Side-chain replacements in a minibinder against an NmrA-like protein

A phenylalanine projects from one helix of the target, an NmrA-like domain-containing protein from Hypocreomycetidae, presenting an aromatic ring amid glutamates and lysines. This ring and the loops around it form the site for an 83-residue minibinder. Every structure and effect described here is a prediction, and none rests on a binding measurement.

Target sequence: MADPTPIPIILCGKTEFVGEKVIEALKPEIEVVHFILPGESGKVIIPELLRGNPPPSHPDLSTIGSGNYTRIPEAVVLGGAFEYEDIETLRDAVKAVDGSLGVSWIRQDTNLPAPPVTSPEYPKLMTKRTKEAIIELKRNGKLDRKTDRVEWY

Starting binder sequence: HEHMSEGERERERERRRLRLGVEAALQIAAFNGLFDSPAARALKAEPTRENLRIVLRALIAYASRTNGEDAEIVARLYRRMFN

The predicted pose of the binder on its target:
């Protein structure tokens, strides 16, 4: 009965350690197809994933995520390690590959209260806020892969 | 916005990689009850590549005894930072 297809996303975060915990906790509603580390890899990997392609080789290529690359991501979720300039660089890289590609970029709102990043409660709270934001955006038709937009969790 | 030379961009990338590696190592140490170990305290006081290496090696050894999946994750972080 309540067995909807998981929402496919890209998750960007500082570490695979925390990333793996978030990926597991986002199930079953959300499928992270690939995880993106900070640095230069997102500029080459994200555009390919949004086109339905597997990630190209890169020294910083992550090994976590479902690997179901035919599941075209409906959102790119970014942790606090990704600052405004990082996100703009990624958005520009996507537009440079195909200016018609749109996706919802979902950033952590660092003005909201959160436990220390070293607390085990931090990834639990981030998972909860991420899941709620994605489900709400899906309900409101904002995960349509047509409009490039920035949203917050 | 000022443009940086390639050499300046490379040095900044390396500083950022170190900062993020230190943060990751301390986060993993905290999850494992090792945030106040002597190695973690040294890394907090002096966030150098050498002190990071020491913490990561300690975390790999700890996780190898307690959780093999965590050991693999930490080993990957080590290789990214030092290989």
């Amino acid at each position: 009965m309540a067995d909807p297809t998981p929402i496919p996303i890209i998750l960007c975060g500082k570490t695979e350690f925390v990333g793996e915990k978030v990926i597991e906790a986002l199930k079953p509603e959300i499928e992270v197809v690939h995880f993106i580390l900070p640095g230069e890899s997102g500029k080459v990997i994200i555009p390919e994933l949004l086109r339905g392609n597997p990630p190209p080789s890169h020294p910083d290529l992550s090994t976590i995520g479902s690997g179901n690359y035919t599941r075209i991501p409906e959102a790119v979720v970014l942790g606090g390690a990704f600052e405004y300039e990082d996100i703009e660089t990624l958005r520009d890289a996507v537009k440079a590959v195909d200016g018609s590609l749109g996706v919802s970029w979902i950033r952590q709102d660092t003005n909201l209260p959160a436990p220390p990043v070293t607390s085990p409660e931090y990834p639990k709270l981030m998972t909860k806020r991420t899941k709620e934001a994605i489900i709400e955006l899906k309900r409101n038709g904002k995960l349509d892969r047509k409009t490039d937009r920035v949203e917050w969790y | 916005h000022e443009h940086m030379s390639e050499g300046e961009r490379e040095r900044e990338r390396e500083r950022r990689r170190l900062r993020l590696g230190v943060e990751a190592a301390l986060q993993i140490a905290a999850f494992n009850g090792l945030f106040d170990s002597p190695a973690a305290r040294a890394l907090k006081a002096e966030p150098t590549r050498e002190n990071l290496r020491i913490v990561l090696r300690a975390l790999i050894a700890y996780a190898s005894r307690t959780n093999g999946e965590d050991a693999e994750i930490v080993a990957r972080l080590y290789r990214r930072m030092f290989n």

The binder meets the target mainly through helices 1 and 4. Its Ile28, Phe31, Asp70 and Ile73 surround the phenylalanine, target Phe17. Further out, binder Arg16 and Glu23 pair with target Asp86 and Lys14 respectively, and binder Arg76 and Arg80 with target Glu16. Each mutant is made from the best design so far, the incumbent, and is compared with it. All replacements are in the binder.

1. L26E is predicted to be deleterious, and the starting design remains the incumbent. Binder Leu26, on helix 1, only grazes target Thr118, yet with glutamate in its place the complex cannot be modelled reliably. A carboxylate may be costly to shield from water here, although so light a contact explains little.

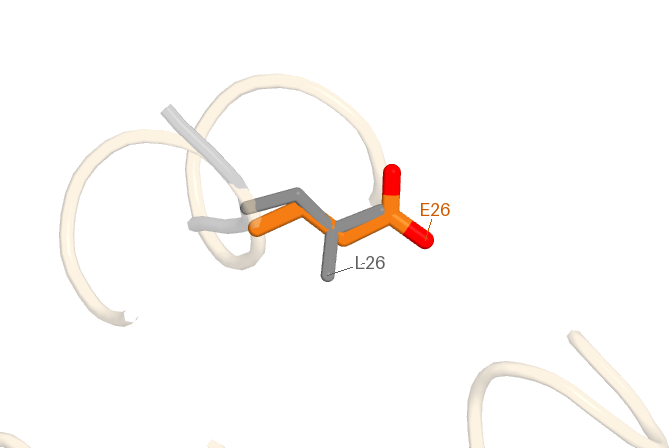
The L26E site, with the old side chain in gray and the new in orange; target residues, blue in other close-ups, are too distant to be drawn. Dashes in these pictures mark polar contacts in a single prediction; only those that persist from model to model count as bonds in the text.

2. E69R ranks better and becomes the incumbent. Binder Glu69, on helix 4, has no stable partner on the target, whereas Arg69 forms a salt bridge with target Glu20. The likely reason for the gain is that a long, positive side chain now faces an acidic stretch of the target helix.

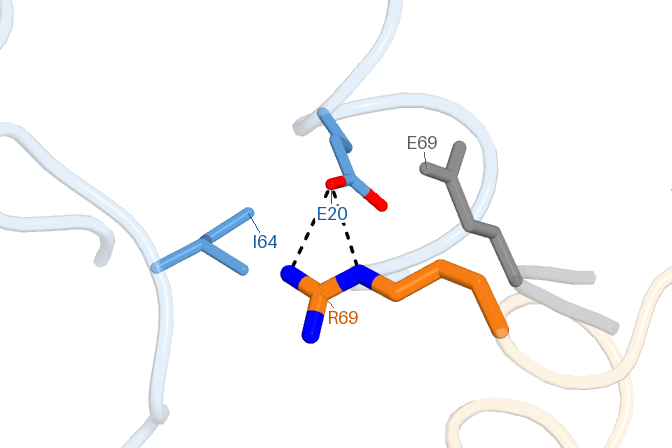
The E69R replacement with target Glu20 and Ile64.

3. With F35E, the mutant ranks worse and is set aside. Phe35 lies in a binder loop and rests against target Thr118, while glutamate keeps no consistent contact. A broad ring can cover the methyl group of a threonine, and a flexible, charged side chain presumably prefers the solvent.

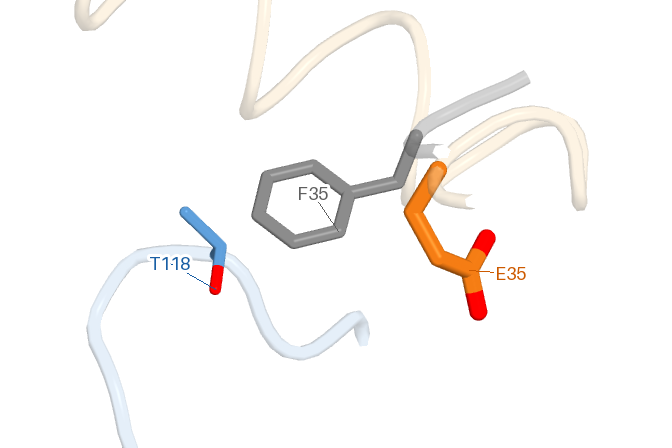
The F35E replacement beside target Thr118.

4. The prediction for E23M is deleterious, so Glu23 is retained. This helix 1 glutamate both lies against target Lys14 and forms a salt bridge with it. Methionine preserves the packing but cannot pair with the charge, which may account for part of the decline. A new hydrogen bond from binder Gln27 to target Thr15 does not make up the difference.

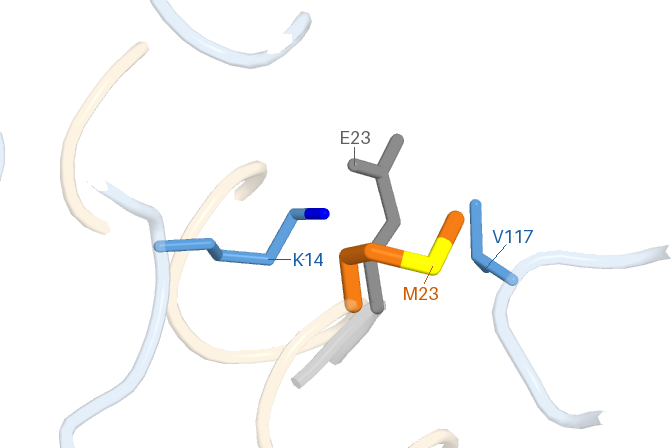
The E23M replacement with target Lys14 and Val117.

5. D70E is predicted to be neutral and is not carried forward. In the incumbent, Asp70 on helix 4 touches target Phe17 and makes a salt bridge to target Lys21. The longer glutamate stays against the ring but loses the bridge, which suggests that this particular ion pair contributes little.

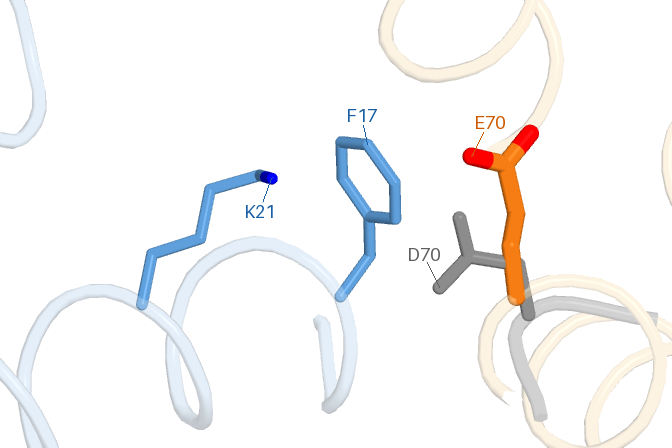
The D70E replacement with target Phe17 and Lys21.

6. F31H ranks far worse, leaving the incumbent in place. Binder Phe31, on helix 1, sits among target Phe17, Lys21, Pro120 and Pro123, spanning two separate segments of the target chain. The histidine mutant yields no dependable arrangement of the complex. An aromatic ring, proline rings and the aliphatic stem of a lysine make a largely nonpolar recess, which the smaller, more polar imidazole probably fills poorly.

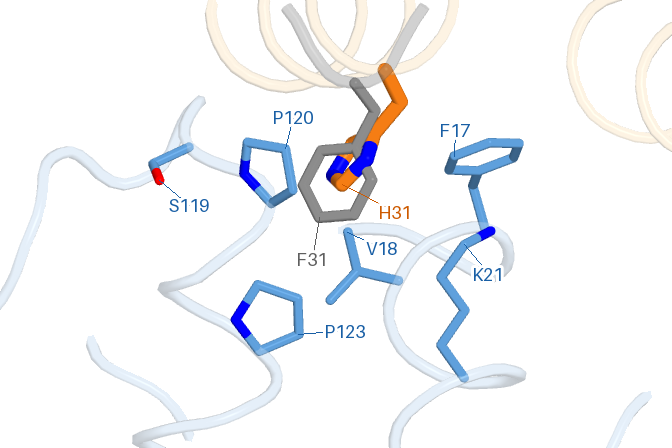
The F31H replacement among target Phe17, Val18, Lys21, Ser119, Pro120 and Pro123.

7. L20A is predicted to be deleterious and is discarded. Binder Leu20, on helix 1, reaches target Pro38, whereas alanine makes no lasting contact. Elsewhere, binder Arg16 loses its hydrogen bond to the backbone of target Ala81 and its salt bridge with target Asp86, and binder Arg80 leaves target Leu37, although binder Gln27 gains a hydrogen bond to target Thr15. The bulk of the leucine may therefore help to seat this end of the binder.

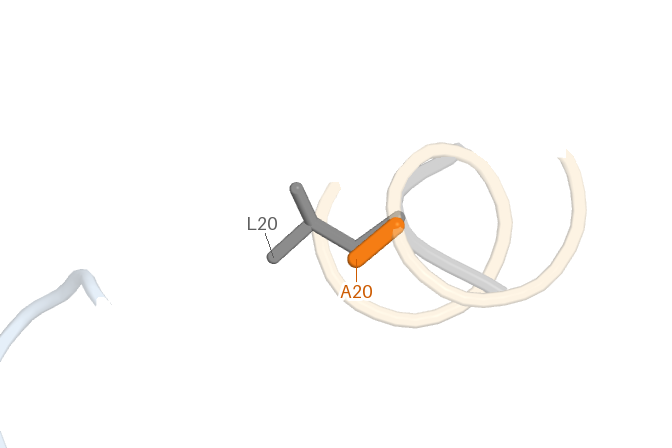
The L20A site, with the old binder laid onto the new pose and no target residue near enough to be drawn.

8. R76N ranks about level with the incumbent, which is kept. Binder Arg76, on helix 4, forms a salt bridge with target Glu16 and both touches and hydrogen-bonds to target Thr63. Asparagine retains only the hydrogen bond. In this background a neutral polar group appears to suffice, perhaps because water already competes for the charges of the ion pair.

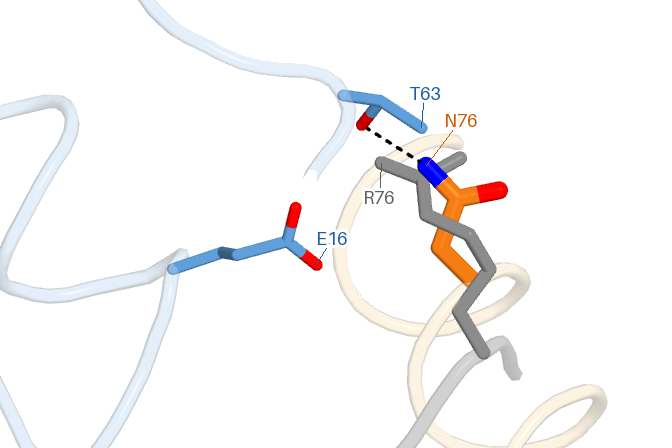
The R76N replacement with target Glu16 and Thr63.

9. E23V+A30V is predicted to be strongly deleterious, and neither replacement is kept. In the incumbent, Glu23 pairs with target Lys14 and Ala30 lies against target Thr118, but the mutant cannot be placed on the target with confidence. Valine removes the charge at one position and adds bulk at the other, and its branched side chain is less suited to a helix such as helix 1. Any of these could matter, and the two replacements cannot be separated here.

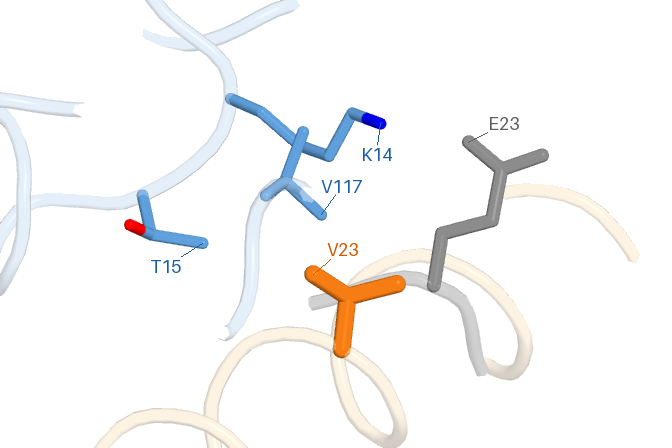
The E23V replacement with target Lys14, Thr15 and Val117.

10. E23D ranks worse, and the incumbent stands. Aspartate keeps both the packing and the salt bridge with target Lys14, but binder Arg16 loses its hydrogen bond to the backbone of target Ala81. Since methionine also ranks worse, neither length nor charge seems sufficient alone. A shorter acid may have to shift helix 1 to reach the lysine, and aspartate is also a poorer helix former than glutamate.

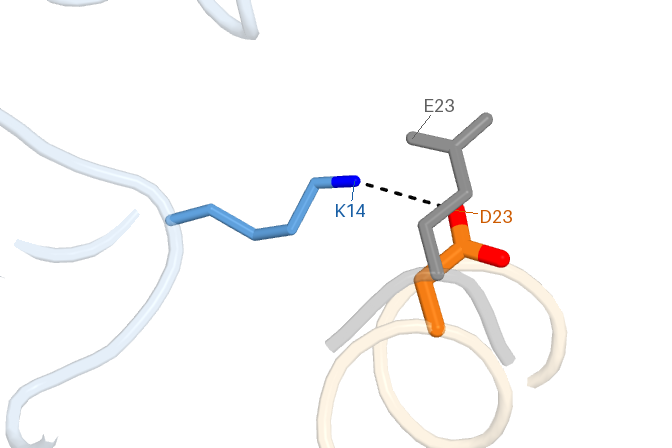
The E23D replacement beside target Lys14.

11. I73L+L77Q ranks far better, and both replacements pass into the new incumbent. On helix 4, Leu73 keeps the contacts of isoleucine with target Glu16 and Phe17 and extends to target Glu20. Binder Gln77 brushes target Lys14 and Thr15, where Leu77 has no regular contact. Nearby, binder Val74 now meets target Phe17, and binder Arg76 lies along target Glu16 and trades its hydrogen bond to target Thr63 for one to the backbone of target Leu61. Binder Leu20 and Glu23 give up their packing against target Pro38 and Lys14 respectively. Helix 4 appears to settle more snugly around the ring, but neither replacement can be credited alone.

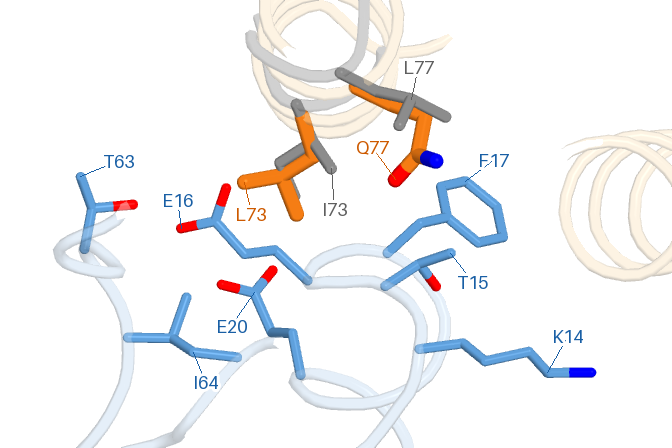
The I73L+L77Q replacements with target Lys14, Thr15, Glu16, Phe17, Glu20, Thr63 and Ile64.

12. For I28L+Q77A the predicted effect is strongly deleterious, and the pair is dropped. Leucine at binder position 28, on helix 1, touches target Phe17 as isoleucine does. Binder Ala77 loses the glancing contacts with target Lys14 and Thr15, while binder Glu23 regains its packing against that lysine. These small changes do not explain so large a decline. An altered fit against the ring, a gap left by alanine, or both could be responsible.

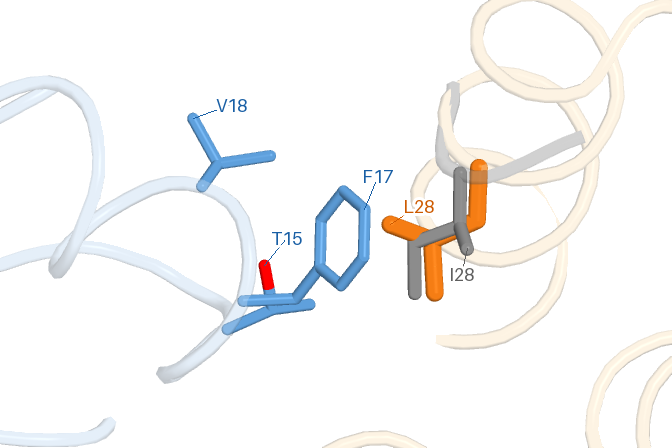
The I28L replacement with target Thr15, Phe17 and Val18.

13. F35Y leaves the ranking essentially unchanged, so Phe35 stays. Tyrosine rests against target Thr118 just as phenylalanine does. Taken with the glutamate mutant, this suggests that the ring is the useful feature at this loop position and that an added hydroxyl is merely tolerated.

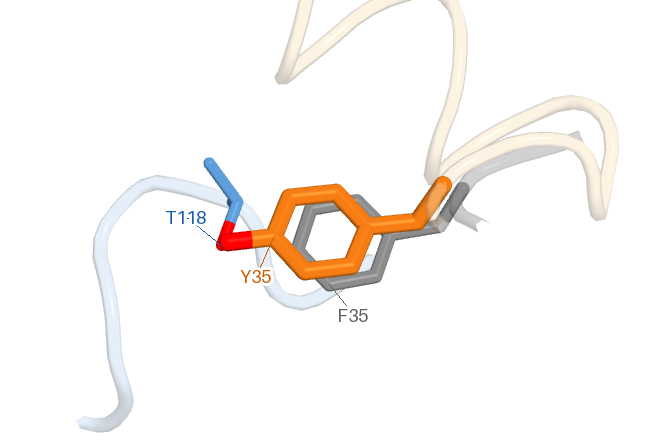
The F35Y replacement beside target Thr118.

14. L73Y ranks far worse and is rejected. Tyrosine keeps the contacts of leucine with target Glu16, Phe17 and Glu20 and also reaches target Ile64, but binder Val74 parts from target Phe17. The large, rigid ring plausibly props helix 4 away from the surface, so that wider reach at one position comes at the expense of its neighbour.

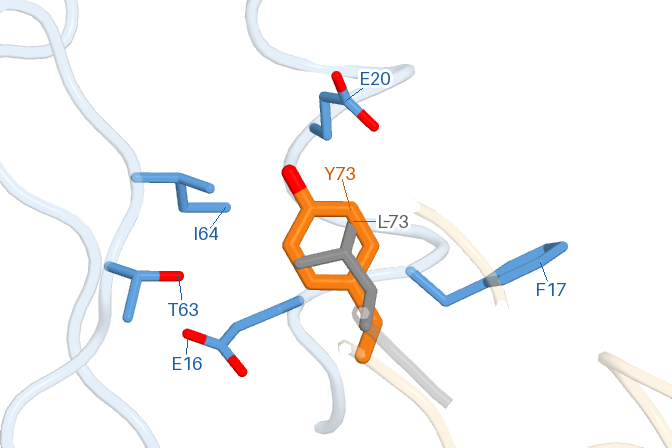
The L73Y replacement with target Glu16, Phe17, Glu20, Thr63 and Ile64.

15. Q77F is predicted to be beneficial and gives the new incumbent. Where glutamine only skims target Lys14 and Thr15, phenylalanine packs against the threonine, and binder Gln27 gains packing against target Val117. Of the residues tried at position 77, leucine and alanine make no stable contact and glutamine a marginal one. The ring probably succeeds by filling the space between helix 4 and this target loop.

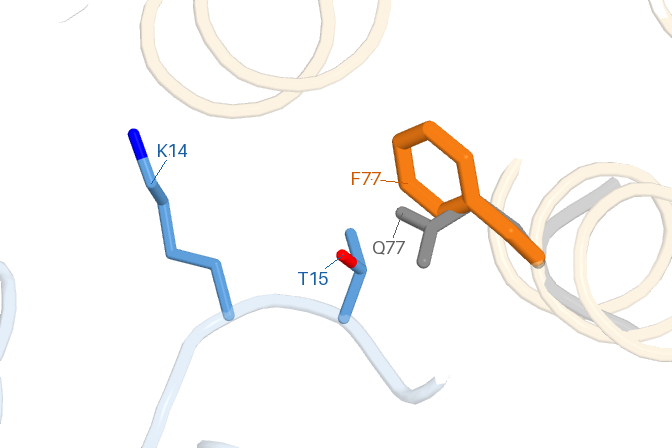
The Q77F replacement with target Lys14 and Thr15.

16. N32L is predicted to be neutral and is not adopted. Binder Asn32, on helix 1, lies at the fringe of target Phe17, and leucine makes fuller contact with the ring. The contacts do not show why this brings no gain, though the ring may already be adequately covered by other binder side chains.

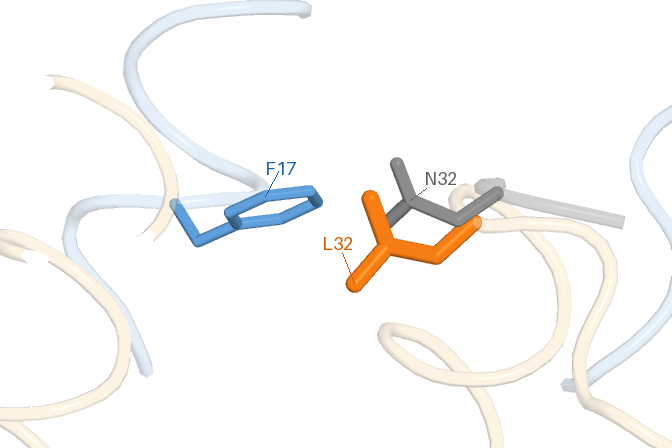
The N32L replacement beside target Phe17.

The best design overall is mutant 15, which differs from the start by E69R+I73L+L77F, all on helix 4. It ranks far better than the starting design, and its interface is predicted with confidence.

Final binder sequence: HEHMSEGERERERERRRLRLGVEAALQIAAFNGLFDSPAARALKAEPTRENLRIVLRALIAYASRTNGRDAELVARFYRRMFN

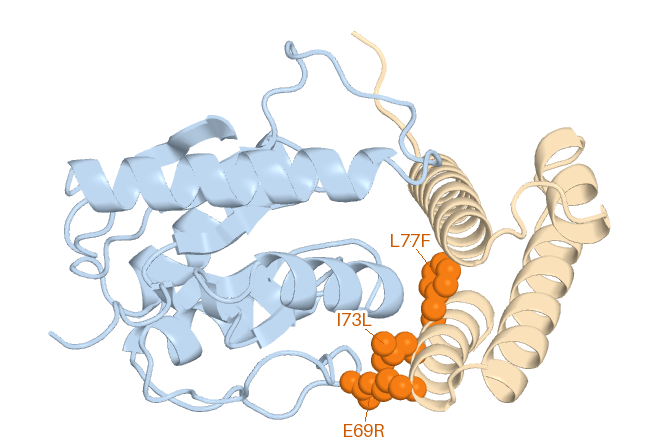
The whole final complex, with the target in pale blue, the binder in pale orange and the side chains that differ from the start as orange spheres.

The predictions favor a binder that encloses target Phe17 in well-fitted nonpolar side chains, supplied here by Ile28, Phe31, Leu73 and Val74. Binder position 31 calls for a nonpolar ring that also reaches toward target Pro123. Position 73 suits a medium-sized aliphatic residue, although the advantage of leucine over isoleucine is seen only together with a change at 77. Aromatic rings are favored against the target's loop threonines, with phenylalanine at binder position 77 for Thr15 and phenylalanine or tyrosine at 35 for Thr118. Leucine is the preferred residue among those tried at binder positions 20 and 26.

Around this core, the predictions favor arginine at binder position 69, opposite target Glu20, and glutamate at 23, opposite target Lys14. Binder Arg16 pairs with target Glu83 and Asp86 in the final model, though no mutant tests it directly. The salt bridges from binder positions 70 and 76 appear dispensable where tested, and extra nonpolar contact at 32 adds nothing evident. The binder replacements to avoid are glutamate at 26 or 35, histidine at 31, tyrosine at 73, alanine at 20, and methionine or aspartate at 23, along with the pairs E23V+A30V and I28L+Q77A.